Designing a minibinder against a Planctomycetaceae phosphoesterase

Target phosphoesterase: MRIGIVSDTHGNKSTTAVAVELLRQHKIERLLHCGDVCGSGIVRMLAEWPTHYVAGNCDDLDLLEQTVLETGQKWHGLRGEIELAGRRICLLHSHVTGALPDAIASGEFDLVCYGHTHRYEKRTEGQTLVLNPGALHRATRHSFAVVDLETMAAEHHFLP

Starting binder: RTLFDRLVDEFYADDPNVDLQELIQMLLAILQVRINALAEKHGAEKYREPLDRVNNVLAKAQAAVAEGASEDEISSRFRQTLAEYERFDRVVHQ

All structures, and all verdicts on whether an edit helped, harmed or preserved binding, came from computation rather than measurement.

1. The first variant examined R34→K in the binder's second helix, where R34 lay against target E21 and formed a salt bridge with it, close to the like charge of target R24. Predicted binding was diminished, so the starting design remained the template, the best design so far and the one on which the next edit was made. K34 kept the packing and the bridge and avoided R24, but binder A29 lost contact with target V18. Positive charge alone was apparently not enough to replace arginine.

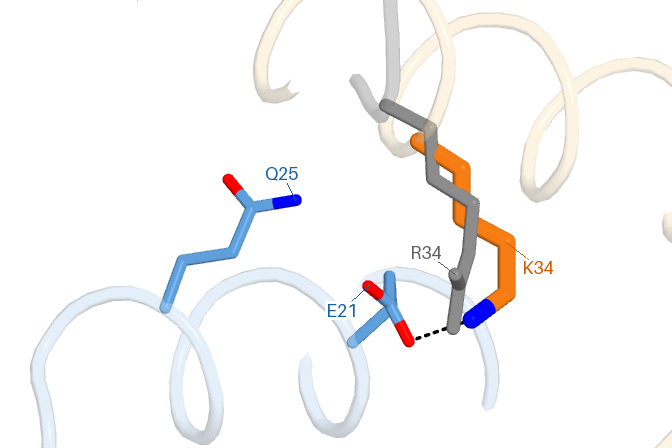
R34→K beside target E21 and Q25, with the old side chain in gray, the new one in orange and target residues in blue. These views use one predicted model apiece and draw its polar contacts as dashes; some don't hold up in repeat predictions, and the text doesn't count them.

2. The edit M26→Q replaced a second-helix methionine that rested on target S14 and A17. Introduced into this binder, it was a large setback for predicted binding. No reliable pose emerged, so the new contacts could not be read. Glutamine is about as long as methionine, but its amide probably lacked the hydrogen-bond partners needed to offset burial.

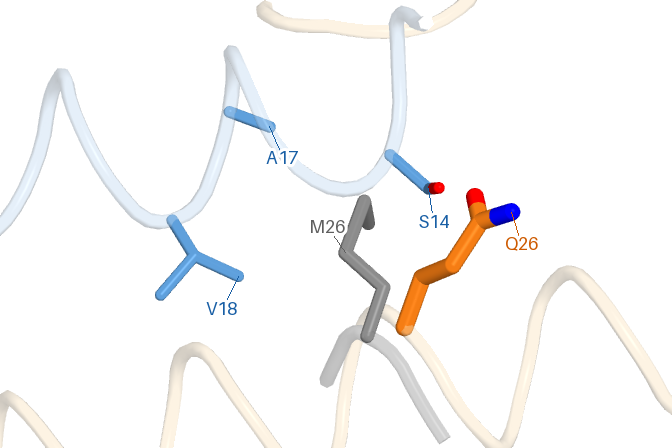
M26→Q with target S14, A17 and V18.

3. Binder E22, also in the second helix, was hydrogen-bonded to target S14 before the edit E22→F. Relative to the template, the modelled interaction became far weaker. The variant could not be placed on the target with confidence. A phenyl ring cannot reproduce a carboxylate's bond to a serine hydroxyl, and its bulk may have added to the cost.

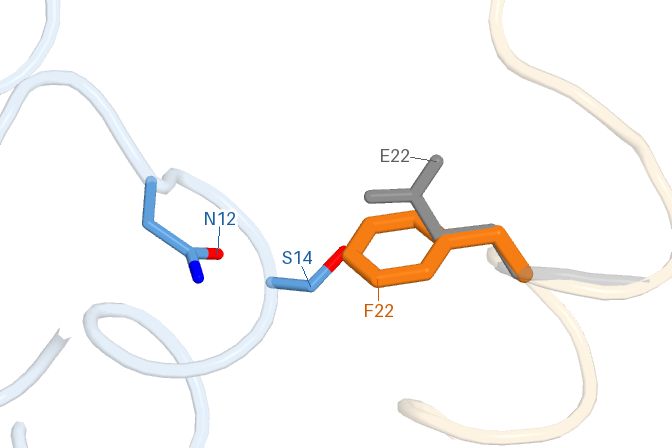
E22→F near target N12 and S14, with the variant laid onto the template's pose.

4. The edit E22→Y put tyrosine in place of the same partner of target S14. Predicted affinity afterward was sharply reduced. The pose was again uncertain. Tyrosine can form hydrogen bonds, but its hydroxyl sits at the end of a rigid, uncharged ring, which was presumably a poor substitute for glutamate.

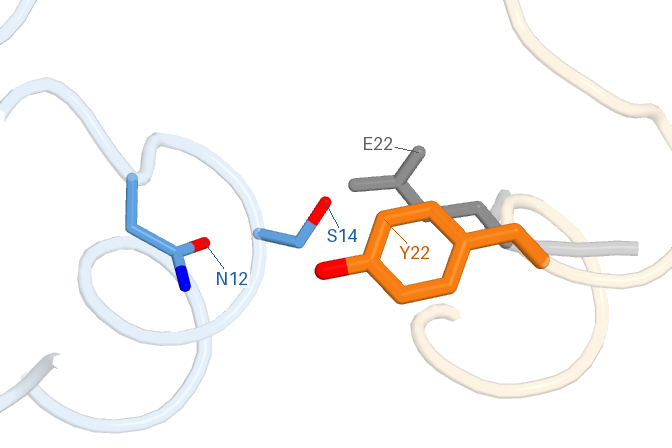
E22→Y near target N12 and S14.

5. The binder was altered by M26→F, at the position that touched target S14 and A17. Its computed grip on the target was thereby greatly loosened. There was no trustworthy pose to inspect. Because phenylalanine is nonpolar like methionine, the result suggested a problem of shape: a broad ring may not have fitted so close to the target helix.

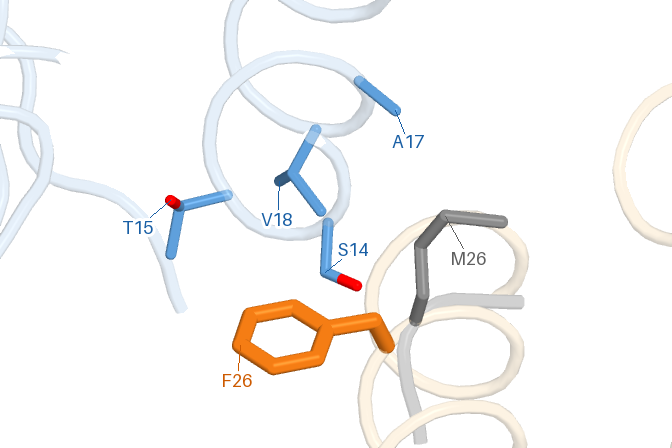
M26→F with target S14, T15, A17 and V18.

6. Here A37→G was examined, at a second-helix alanine that only grazed target Q25. Predicted binding was essentially unaffected, and the edit was not carried forward. G37 made the same marginal contact. The alanine methyl group probably contributed little, and glycine's lower preference for helices brought no evident penalty.

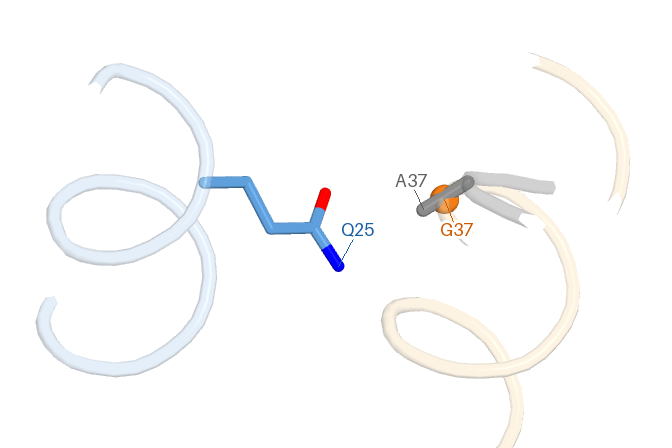
A37→G beside target Q25.

7. In the binder's first helix, F11→W enlarged a ring that lay against target A17 and M45. The edit was a setback for modelled binding. W11 rested on target K13 and S14 instead, and binder D14 gained a salt bridge to K13. Binder Y12 lost its hydrogen bond to S14, while binder E10 lost both its bridge to target R24 and its unfavorable closeness to target E48. The larger ring seemed to force a rearrangement that cost more than it returned.

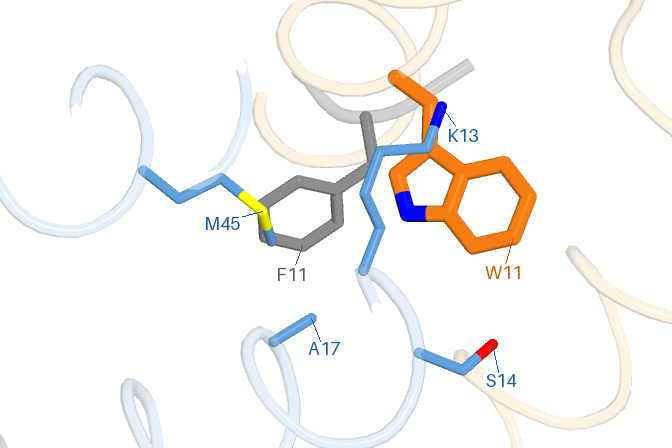
F11→W with target K13, S14, A17 and M45.

8. The edit M26→H placed an imidazole ring where the binder's methionine had met target S14 and A17. Compared with the template, the predicted interaction was much weaker. The model gave no dependable placement. Histidine is both polar and rigid, so it may have combined the drawbacks of glutamine and phenylalanine.

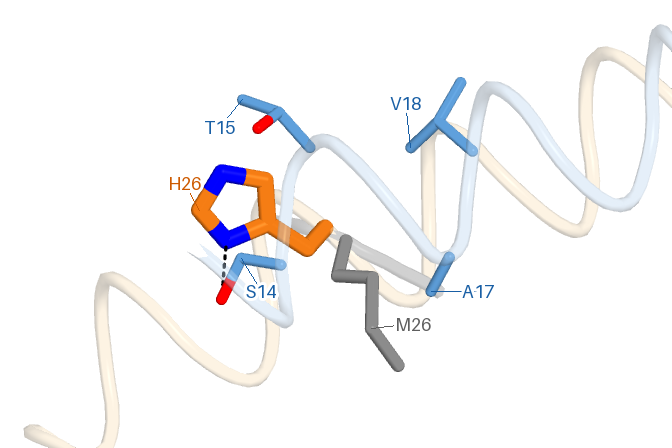
M26→H with target S14, T15, A17 and V18.

9. With M26→V, the methionine lying on target S14 and A17 gave way to a short, branched side chain. Predicted affinity improved, and this variant became the template. V26 packed against S14 alone, and binder D14 gained a salt bridge to target K13. A compact nonpolar residue plausibly let the helices settle together, which would also explain why polar and ring-bearing replacements fared poorly. The bridge was unlikely to be the whole reason, since it had also appeared with F11→W.

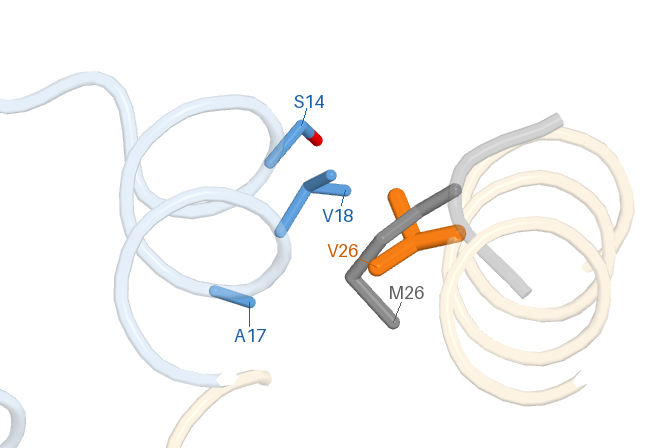
M26→V with target S14, A17 and V18.

10. The binder was altered by L7→N, at a first-helix leucine in contact with target A17. Its predicted hold on the target was loosened. N7 only brushed target A17 and M45. These nonpolar side chains offer an amide no hydrogen bonds, so the shorter asparagine probably gave up packing for nothing in return.

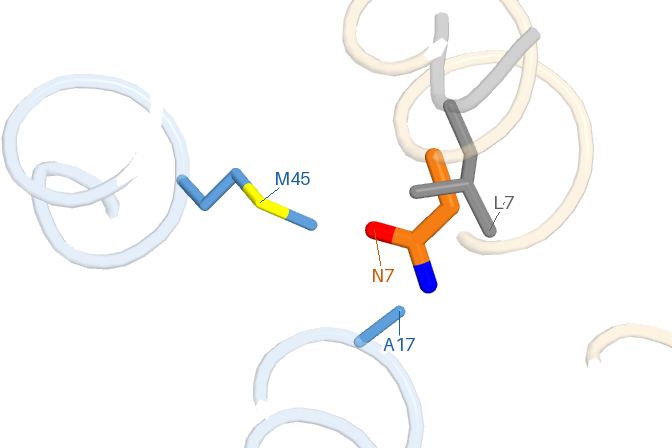
L7→N with target A17 and M45.

11. This variant examined L3→E, near the start of the binder's first helix, where leucine leaned on target R24. Computed binding was about the same, and the template kept L3. E3 formed a salt bridge with R24 but also came near the negative charge of target E21. Attraction and repulsion may have roughly cancelled, since a new charge feels all its charged neighbors.

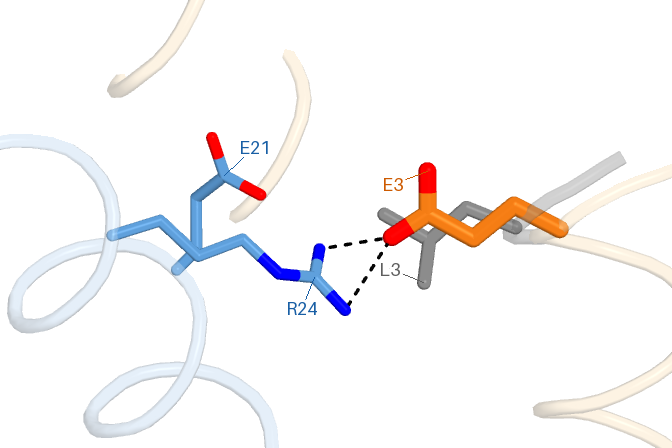
L3→E with target E21 and R24.

12. The edit F11→S removed a binder ring that, in the current template, touched target K13, S14 and M45. It was a roughly neutral change for predicted binding and was not retained. S11 made no lasting contact, and the binder shifted, bringing its L3 against target A17, V20 and M45. Binder D14 lost its bridges to target K13 and R44, and binder E22 lost its hydrogen bond to S14. The new leucine packing may have compensated, so the result did not show that F11 had been idle.

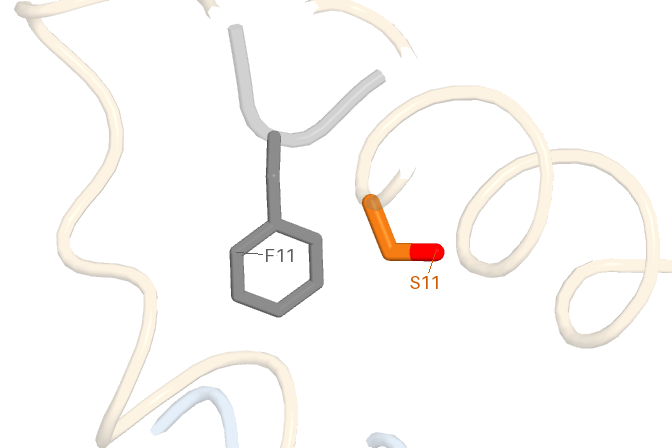
F11→S, with the template laid onto the new pose and no target residue near enough to draw.

13. The edit L7→M exchanged the binder leucine resting on target A17 for an unbranched nonpolar residue. Relative to the template, it made the modelled interaction weaker. M7 found no stable contact, and the bridge from binder D14 to target K13 disappeared. Together with L7→N, this suggested that leucine's shape mattered as well as its hydrophobicity.

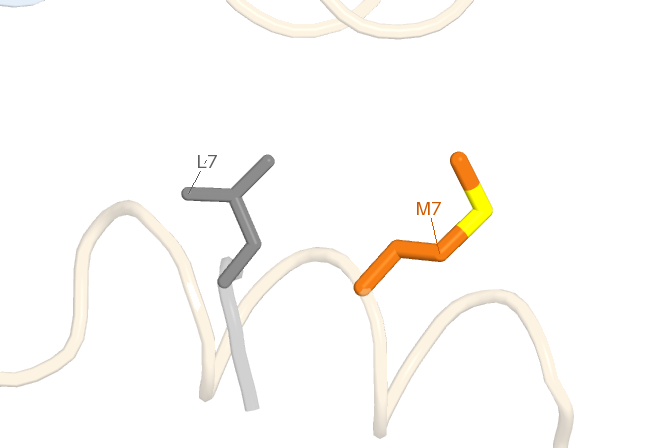
L7→M, with the template laid onto the new pose and no target residue within drawing range.

14. In the binder's second helix, V33→I added a carbon to a side chain that sat against target E21 and L22. Expected affinity improved, and the variant became the template, now carrying both V26 and I33. I33 kept those contacts and also reached target Q25. Isoleucine probably filled spare room along the target helix while preserving valine's branched, nonpolar character.

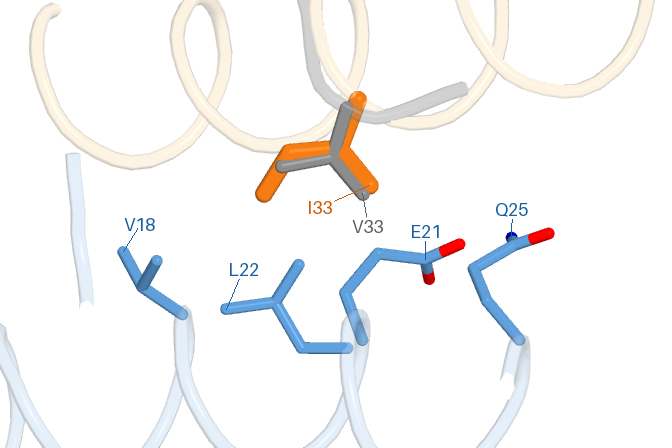
V33→I with target V18, E21, L22 and Q25.

15. The binder was altered by P16→D, at a loop proline that had no persistent contact with the target. Its modelled grip stayed much as it was, and the template kept P16. D16 did not engage the target either, which probably explained why the added charge and backbone freedom mattered so little.

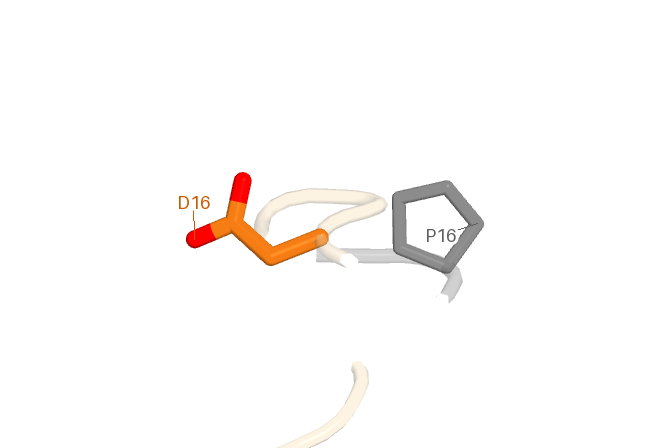
P16→D, with no target residue close enough to be shown.

16. Here E22→D was examined, shortening the binder glutamate that both packed against target S14 and hydrogen-bonded to it. Predicted binding was greatly diminished. D22 had no consistent contact, and binder E10 lost its backbone hydrogen bond and salt bridge to target K13, along with its packing against target G41. Contacts gained by binder A29 with target V18 and by binder I33 with target P160 did not compensate. Aspartate kept the charge but apparently lacked the reach, just as the aromatic replacements had lacked the carboxylate.

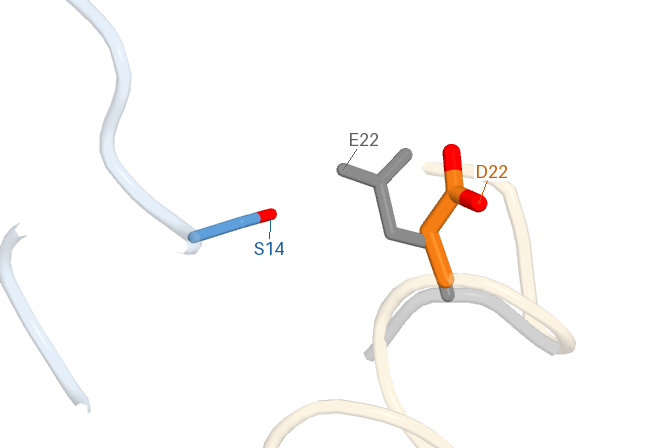
E22→D beside target S14.

17. The edit F11→Y added a hydroxyl to the binder ring, which now lay against target K13 and S14. In this binder it was a major setback for predicted binding. Y11 sat on target A17 and M45, and binder I33 gained contact with target P160, but binder E10 again lost its links to target K13 and G41. As with tryptophan, a ring larger than phenylalanine's may have displaced the first helix unfavorably, whereas the small serine had left room for another pose.

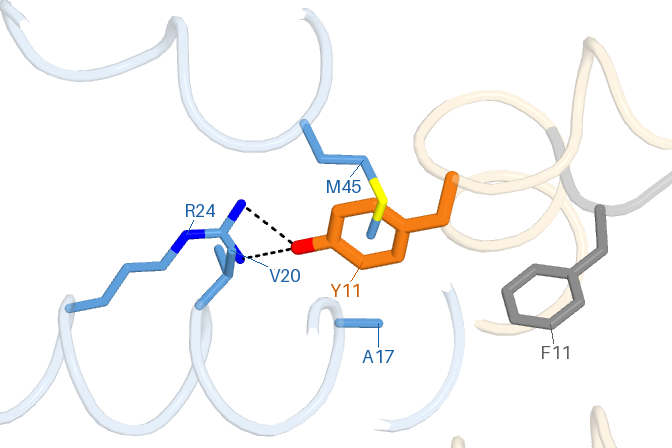
F11→Y with target A17, V20, R24 and M45, the template being laid onto the new pose.

The best design overall was variant 14, which carried M26→V and V33→I and was predicted to bind far better than the starting design, with a confidently modelled interface.

Final binder: RTLFDRLVDEFYADDPNVDLQELIQVLLAILQIRINALAEKHGAEKYREPLDRVNNVLAKAQAAVAEGASEDEISSRFRQTLAEYERFDRVVHQ

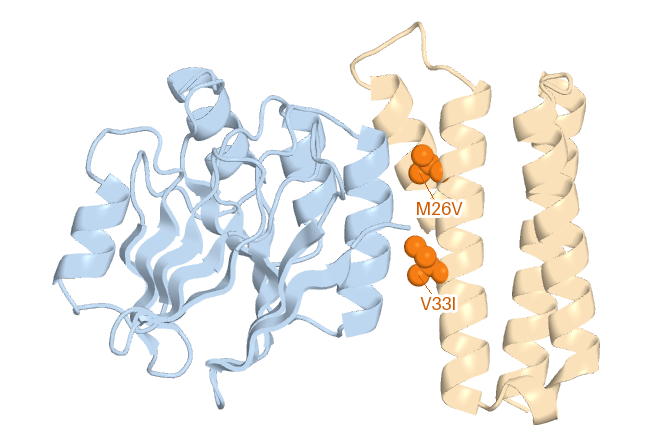
The whole final complex, with the target in pale blue, the binder in pale orange and the side chains changed by M26→V and V33→I as orange spheres.

Taken together, the predictions favored closely fitted nonpolar side chains along the target helix running from K13 to Q25. On the binder's second helix, this meant a compact V26 against target S14, I30 against target A17 and E21, and I33 against target E21, L22 and Q25. On the first helix, it meant L7 against target A17 and F11 against target K13 and S14, with L3 on target R24.

Polar contacts framed this packing. The models preferred glutamate at binder position 22, long enough to reach target S14, and arginine over lysine at position 34, opposite target E21. Binder E10 and D14 formed salt bridges with target K13 and R44, and E10 also lay against target G41 and M45, although these acids, like I30, were never edited.

The predictions argued against polar or aromatic residues at binder position 26, rings or a shorter acid at 22, larger rings at 11, and asparagine or methionine at 7. They tolerated E3, D16, G37 and, with a shifted pose, S11, but gave no reason to prefer them. Chemically conservative edits produced both a gain and some large losses in predicted binding, so the target appeared to select for side-chain length and shape as well as chemical class.